# Side-chain substitutions in a nanobody against an actinomycete polyketide cyclase family protein

The starting design is a 112-residue nanobody (VHH) that sits across loops, strands and a helix of its target, a polyketide cyclase / dehydrase and lipid transport protein from Actinomycetes. Every structure and every effect on binding described here comes from computation, not experiment.

Target sequence: MAHVDVSQEIGANQEDTWKVFSDLNSFEKWLTIHDKWYGEPPTDLTVGSTFTEQATIMGMSNKIDWVVEEFNAPSNMKISGKGLAGAQITFDLSVDPVSDTTSTASIVADFTGQMVVGAIGAAIERASDKECKASLEKLNELVS

Starting nanobody: EVQLVESGGGLVQAGGSLRLSCVASGITIEDTFMAWYRQPPGNERDWVATILEEDTLEADSVKGRFTVSRDNAKNTLYLQMNSLEPEDTATYYCWDDESDIWGQGTLVTVSS

The two are predicted to dock like this:
């Protein structure tokens, strides 16, 4: 199993950060692993919403069919899908309030399956940690 | 200067086999994260297979037909392609994670 849990303070309040963080069309601006959406992603998300992403990590491109598992605006969205070699992937994107002008954005990601063991699994975990940290830095630049 | 040079491409009948090579110079590829990609004509580059240390992973579309391997003594990455299909027609590229360097590619054409 591979696990990533990263957070960063954002120079915008919870609501303003959430509007960008949860906007699938904004991913191309801040989410470093995001390549493209297949078709137009939905703009009104609820539990059960689906969308298909091409994402790349360590040069490995994945086509992922995501399903929204949790959607609690303005606090979190959890999505799940299957990636390379049938690996199960979850992302939990959350925003915690800090002040009227700041918030904390977090990404918690889990990867399970046979491909995420051994040396390749460790490399994927390390790369995912790096990409998620870089993505939160870009999110902060975008909303602050 | 770091270079990756692919070779072994060519024209092959469906059901046939080819072995691609990627010779690295300017870096040592022992135990490093490396991958093969392919770009079908008029399409985007697709991931094919990855190796790190002795562990390998292949895309679902090629699993069971393609095998990635490495000869550390020759500083060379290989892709053994069996049971080739016309859909495998593409330019194949070698990639190294540490240097973020791509090779120039080798064309594989699979005829029906």
């Amino acid at each position: 199993m591979a696990h990533v849990d990263v957070s960063q303070e954002i120079g915008a309040n919870q609501e303003d950060t959430w509007k960008v963080f949860s906007d699938l069309n904004s991913f191309e601006k801040w989410l470093t692993i995001h390549d493209k959406w297949y078709g137009e992603p939905p703009t009104d998300l609820t539990v059960g919403s689906t969308f298909t992403e091409q994402a790349t990590i360590m040069g490995m491109s994945n086509k992922i069919d995501w399903v929204v598992e949790e959607f609690n605006a303005p606090s979190n969205m959890k999505i799940s899908g299957k990636g390379l070699a049938g690996a199960q992937i979850t992302f939990d994107l959350s925003v915690d309030p800090v002040s009227d002008t700041t918030s904390t954005a977090s990404i918690v990601a889990d990867f399970t399956g046979q491909m995420v063991v051994g040396a390749i699994g460790a490399a994927i975990e390390r790369a995912s940690d790096k990409e998620c940290k870089a993505s939160l830095e870009k999110l902060n630049e975008l909303v602050s | 200067e770091v270079q990756l040079v692919e070779s072994g491409g060519g024209l092959v009948q469906a059901g046939g086999s080819l072995r691609l090579s990627c010779v690295a110079s300017g870096i040592t590829i022992e135990d490093t994260f490396m991958a093969w990609y392919r770009q079908p004509p008029g399409n985007e580059r697709d991931w094919v297979a990855t190796i790190l240390e002795e562990d390998t992973l292949e895309a679902d579309s090629v699993k069971g037909r393609f095998t990635v391997s490495r000869d550390n003594a020759k500083n060379t990455l290989y892709l053994q392609m069996n049971s080739l299909e016309p859909e495998d027609t593409a330019t194949y590229y070698c990639w190294d994670d540490e240097s973020d360097i791509w090779g120039q590619g080798t064309l594989v054409t699979v005829s029906s």

Numbering is sequential along each chain and follows no antibody scheme. The binder's Phe33 (CDR1), Trp95 (CDR3) and framework residues Tyr37 and Trp47 gather around target Met58, Gly59 and Met60. In CDR2, Leu52, Glu53 and Asp55 cover target Ala119 and Ile120, while Leu57 meets target Met115. Framework Glu44 forms a salt bridge with target Lys36.

Each round alters the template, meaning the best design so far, and is compared with it.

## 1. p.Phe33Ile

Binder Phe33 rests against target Met58, Met60 and Ala123. Replacing it with isoleucine is expected to hurt binding, and the variant has no reliable modelled pose. A branched aliphatic side chain probably cannot cover this patch as a flat ring does.

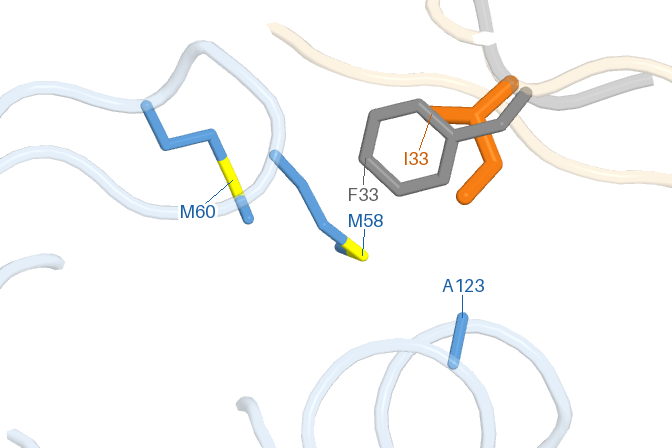
The p.Phe33Ile substitution, with the old side chain in gray, the new one in orange, and target Met58, Met60 and Ala123 in blue. Dashes in these pictures mark polar contacts in a single prediction; the text goes by what most predictions agree on, which may be fewer bonds.

## 2. p.Asp55Tyr

In CDR2, Asp55 hydrogen-bonds to the backbone of target Ala119 and lies against target Ile120. Tyrosine here is expected to hurt badly. The nanobody can no longer be placed with confidence, plausibly because a bulky ring displaces a carboxylate suited to accepting a backbone hydrogen bond.

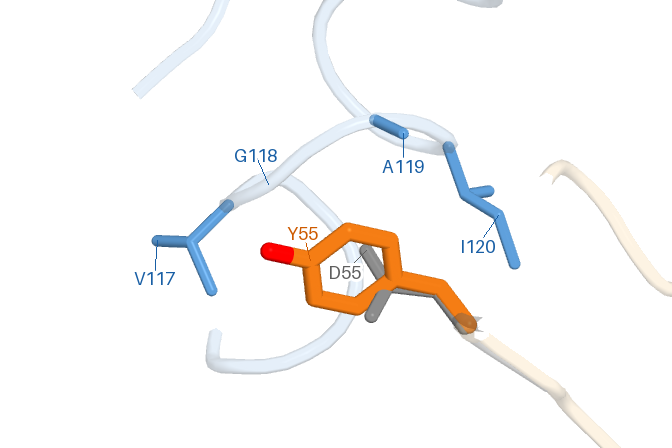
The p.Asp55Tyr variant overlaid on the template's pose, beside target Val117 through Ile120.

## 3. p.Phe33Tyr

This substitution adds a hydroxyl to the CDR1 ring that contacts target Met58, Met60 and Ala123. It is expected to help, and the variant becomes the template. Tyr33 still touches target Met58 and Ala123 and gains a hydrogen bond to the Met58 backbone. That bond appears to outweigh the loss of one between binder Tyr37 and the backbone of target Met60.

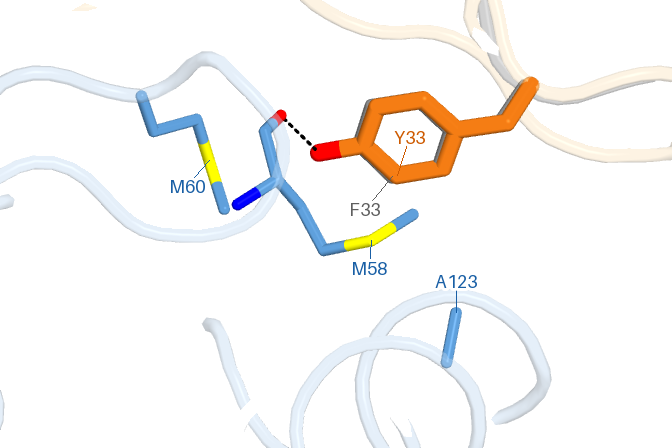
Close-up of p.Phe33Tyr with target Met58, Met60 and Ala123.

## 4. p.Glu53Gly

Glycine removes the CDR2 side chain of Glu53, which leans on target Ala119. The change is expected to hurt. Gly53 makes no lasting contact, although binder Asp55 now packs against that alanine. Lost surface coverage and a more flexible loop may both contribute.

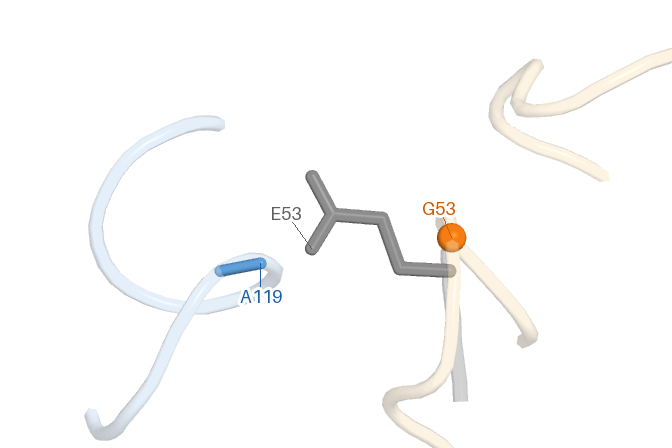
The p.Glu53Gly site next to target Ala119.

## 5. p.Thr50Asn and p.Asp55Glu

Two CDR2 residues change: Thr50, which only grazes target Met60 and Ile120, and Asp55, which bonds to the backbone of target Ala119. Together the substitutions are expected to hurt severely.

Asn50 contacts target Ile120, while Glu55 keeps the backbone bond and lies against target Gly118 and Ala119. Elsewhere, binder Tyr33 loses its bond to target Met58, and binder Glu53 loses contact with target Ala119. These losses suggest a shifted interface, but this round alone cannot assign the cause to either substitution.

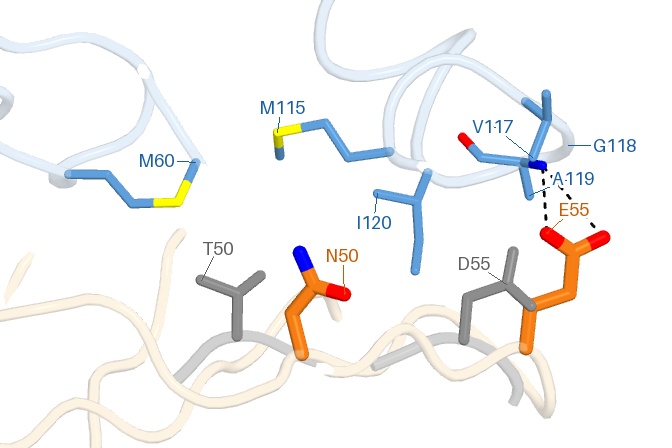
The p.Thr50Asn and p.Asp55Glu pair with target Met60, Met115 and Val117 through Ile120.

## 6. p.Leu52Thr and p.Leu57Phe

Binder Leu52 covers target Ala119 and Ile120, and binder Leu57 touches target Met115. Making the first smaller and more polar and the second aromatic is expected to hurt greatly. No dependable pose emerges. Lost nonpolar contact at position 52, crowding at position 57, or both could be responsible.

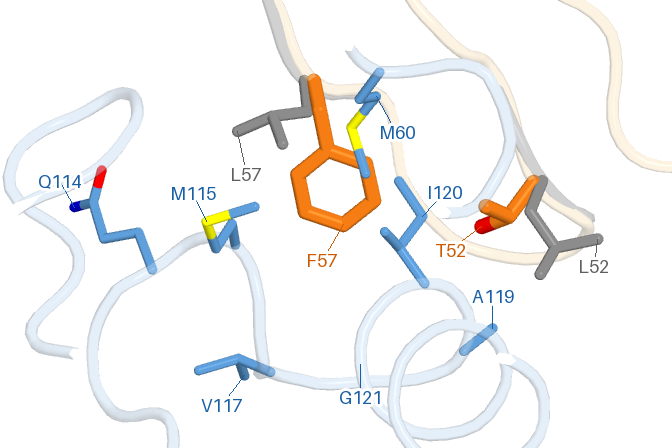
The p.Leu52Thr and p.Leu57Phe variant overlaid on the template's pose, near target Met60, Met115, Ala119 and Ile120.

## 7. p.Thr32Leu and p.Asp97Tyr

Thr32 in CDR1 has no persistent contact with the target, and Asp97 in CDR3 only brushes target Met58. The pair of substitutions is expected to help, and both enter the template. Tyr97 now packs against the methionine, while Leu32 still makes no stable contact. Aromatic rings pair well with methionine, making Tyr97 a plausible source of the gain, though the two effects are not separated.

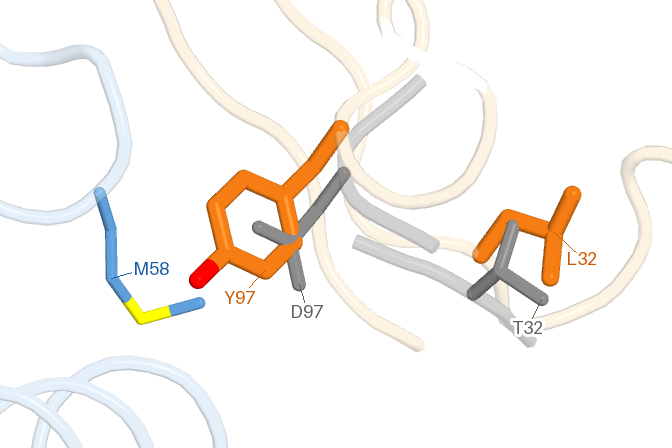
The p.Thr32Leu and p.Asp97Tyr substitutions with target Met58.

## 8. p.Leu57Ile

In the current template, binder Leu57 contacts target Leu84, Met115 and Ile120. Its isomer isoleucine is expected to make little difference, so leucine stays. Ile57 reaches the same three residues, suggesting that this hydrophobic patch accepts either branching pattern.

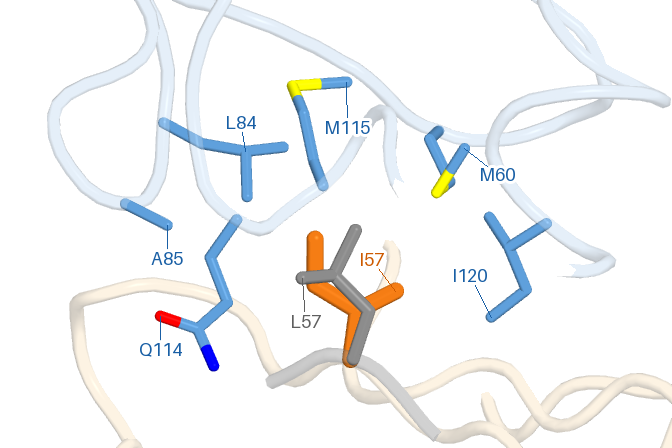
Close-up of p.Leu57Ile among target Met60, Leu84, Met115 and Ile120.

## 9. p.Thr50Arg

Arginine replaces binder Thr50, which lies just within reach of target Met60 and Ile120. This is expected to hurt substantially, and the resulting pose is uncertain. A long, charged side chain probably finds neither room nor a polar partner between these nonpolar residues.

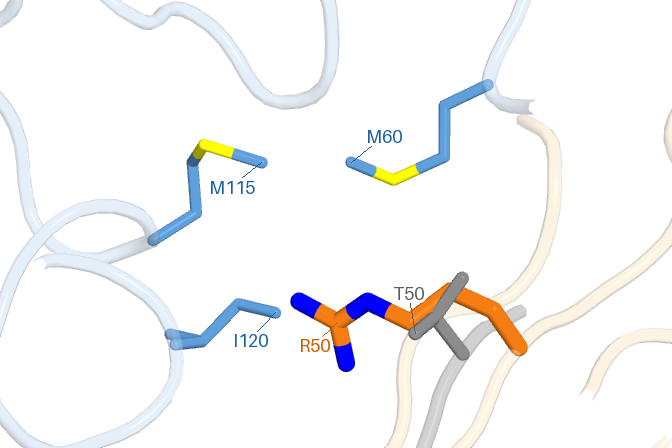
The p.Thr50Arg site with target Met60, Met115 and Ile120.

## 10. p.Tyr97Trp

Tyr97 in CDR3 sits against target Met58. Enlarging it to tryptophan is expected to hurt. Trp97 touches the same methionine, so the contacts do not explain the decline.

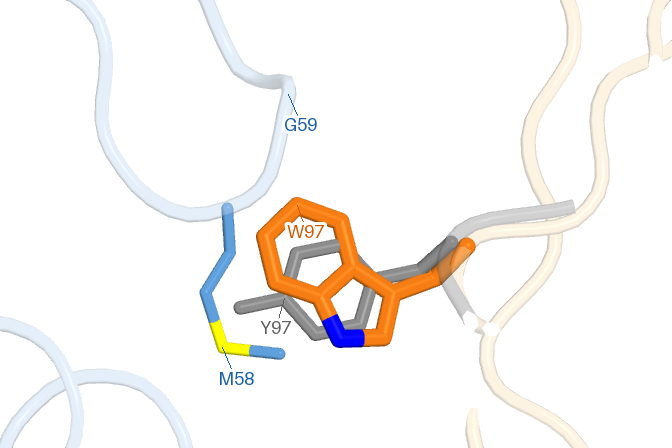
The p.Tyr97Trp substitution beside target Met58.

## 11. p.Leu52Gly

This round strips away the CDR2 leucine side chain that covers target Ala119 and Ile120. Its removal is expected to hurt sharply, and no trustworthy pose is found. As in round 6, the result is consistent with a need for nonpolar bulk against the target helix, although glycine may also loosen the loop.

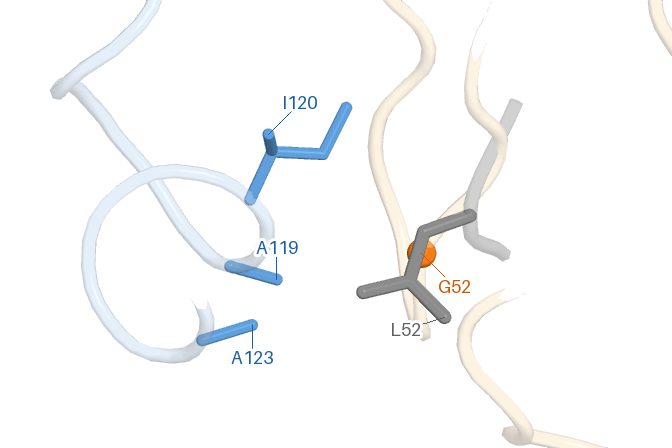
Close-up of p.Leu52Gly with target Ala119, Ile120 and Ala123.

## 12. p.Thr50Met

Binder Thr50, in marginal contact with target Met60 and Ile120, becomes a flexible, nonpolar methionine. The substitution is expected to hurt a great deal, even though Met50 packs against target Ile120. Taken with the arginine result, this points to side-chain size as a problem beyond charge alone.

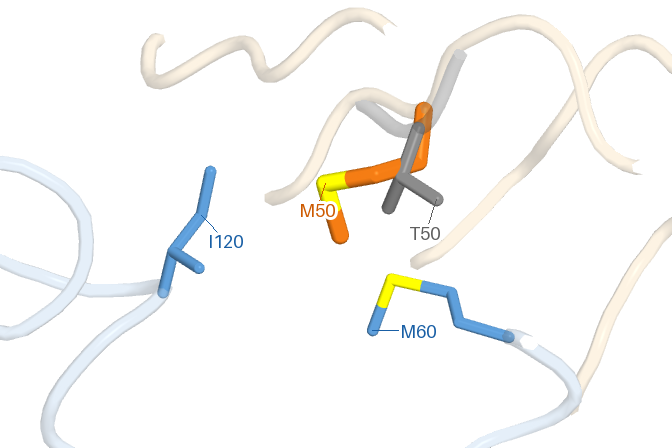
The p.Thr50Met site beside target Met60 and Ile120.

## 13. p.Tyr33Trp

Binder Tyr33 lies against target Met58 and hydrogen-bonds to its backbone. A tryptophan in its place is expected to hurt. Trp33 preserves the bond and touches target Met58, Met60, Ile120 and Ala123, so lost contacts at this position are not the explanation. The larger ring may fit only at some cost to the surrounding geometry.

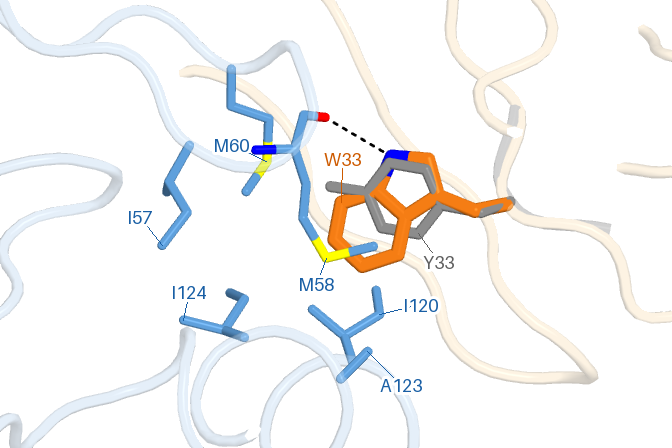
The p.Tyr33Trp substitution among target Met58, Met60, Ile120 and Ala123.

## 14. p.Trp95Ala

Trp95 in CDR3 rests on target Gly59. Trimming it to alanine is expected to help, and the substitution is carried forward.

Ala95 has no regular target contact, but other binder residues gain some. Trp47 and Tyr97 both now pack against target Gly59, and Tyr97 hydrogen-bonds to its backbone. Because glycine lacks a side chain, its backbone is open to close approach, and the bulky Trp95 may have kept these better-suited partners away.

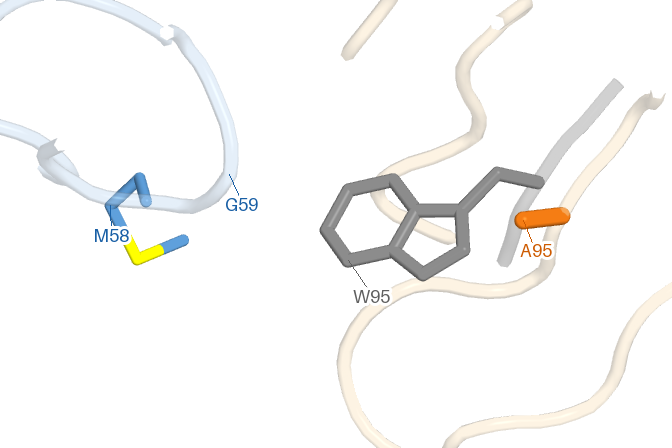
Close-up of p.Trp95Ala with target Met58 and Gly59.

## 15. p.Asp55Val

Valine replaces binder Asp55, which bonds to the backbone of target Ala119 and touches target Ile120. The exchange is expected to hurt. Val55 keeps the isoleucine contact, but its side chain cannot form a hydrogen bond, which likely accounts for the cost.

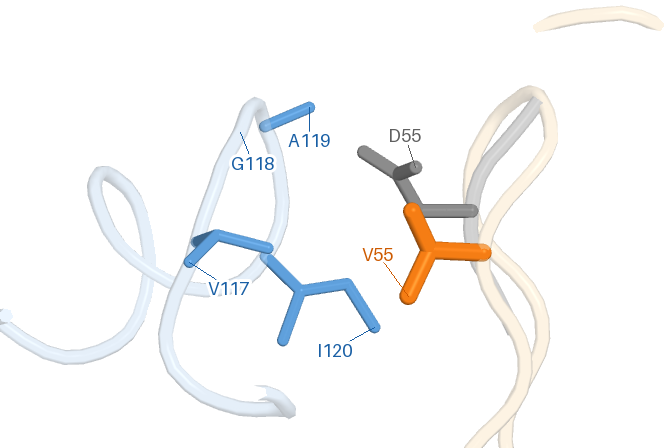
The p.Asp55Val site alongside target Val117 through Ile120.

## 16. p.Asp55Glu

The same binder aspartate, facing target Ala119 and Ile120, is lengthened by one methylene group. This is expected neither to help nor to hurt appreciably, and the template keeps Asp55.

Glu55 lies along target Gly118, Ala119 and Ile120 and bonds to the backbone of the last two. Either carboxylate seems adequate, with no evident benefit from the extra contacts. The result also implicates p.Thr50Asn in round 5, although the template has changed since then.

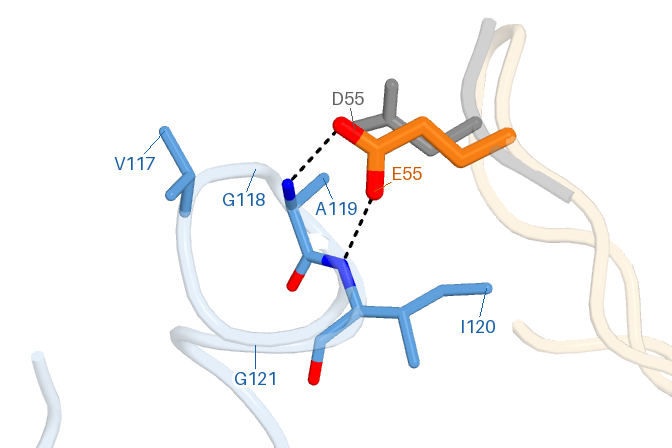
The p.Asp55Glu substitution alongside target Val117 through Gly121.

## 17. p.Glu53Leu

Binder Glu53, which leans on target Ala119, gives way to an uncharged leucine. Binding is expected to stay about the same, and the substitution is not adopted. Leu53 maintains the contact. Set beside the glycine result, this suggests that having a side chain here matters more than its charge.

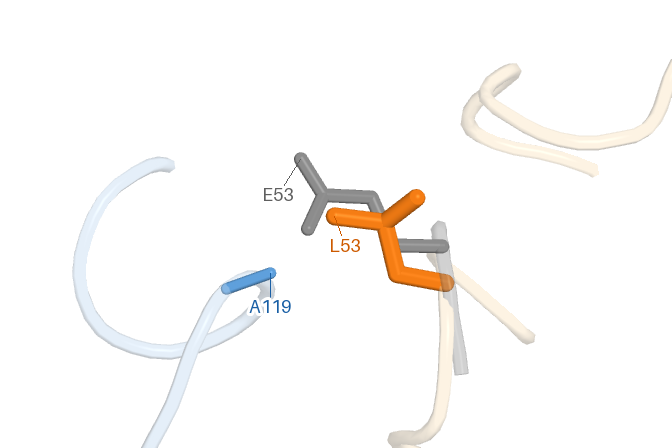
Close-up of p.Glu53Leu with target Ala119.

## 18. p.Thr50Leu

Leucine takes the place of binder Thr50, which skims target Met60 and Ile120. It is expected to hurt, so threonine remains.

Leu50 packs against both residues, and the surrounding contacts rearrange. Binder Asp46 gains a hydrogen bond to target Ser61, and binder Trp47 bonds to that serine's backbone. However, Trp47 leaves target Gly59, and binder Leu57 leaves target Leu84. A larger residue at position 50 probably pushes the nanobody out of its preferred seating.

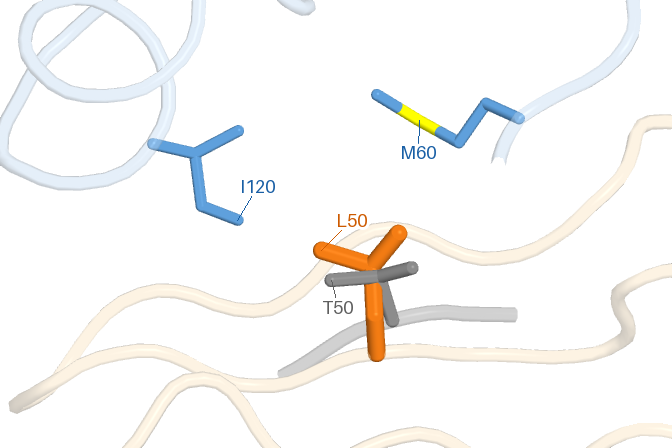
The p.Thr50Leu site with target Met60 and Ile120.

## The final design and what the predictions favor

The best design is the template from round 14, carrying p.Thr32Leu, p.Phe33Tyr, p.Trp95Ala and p.Asp97Tyr. Its predicted binding is far better than that of the starting nanobody, and its interface is modelled with confidence.

Final sequence: EVQLVESGGGLVQAGGSLRLSCVASGITIEDLYMAWYRQPPGNERDWVATILEEDTLEADSVKGRFTVSRDNAKNTLYLQMNSLEPEDTATYYCADYESDIWGQGTLVTVSS

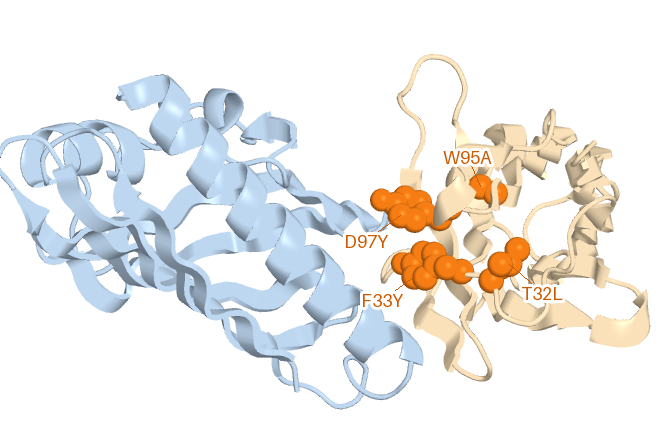
The whole final complex, with the target in pale blue, the binder in pale orange and the side chains that differ from the start as orange spheres.

The target offers a largely nonpolar surface with accessible backbone groups. Around target Met58, Gly59 and Met60, the predictions favor aromatic side chains that both pack and hydrogen-bond. Binder Tyr33 bonds to the backbone of target Met58, binder Tyr37 and Tyr97 bond to that of target Gly59, and binder Trp47 adds packing that extends to target Leu84. Tyrosine is preferred to tryptophan at binder positions 33 and 97, and a small residue at 95 appears to give the other rings room.

Around target Ala119 and Ile120, the predictions favor a binder with leucine at 52, a carboxylate at 55, and a side chain at 53 that reaches the alanine, whether glutamate or leucine. Leucine or isoleucine at binder position 57 suits the patch formed by target Leu84, Met115 and Ile120.

On the binder, the predictions disfavor glycine at 52 or 53, isoleucine at 33, and valine or tyrosine at 55. They also favor keeping the small threonine at 50, since every variant with a larger residue there is expected to bind less well, even when that residue makes closer contact with the target.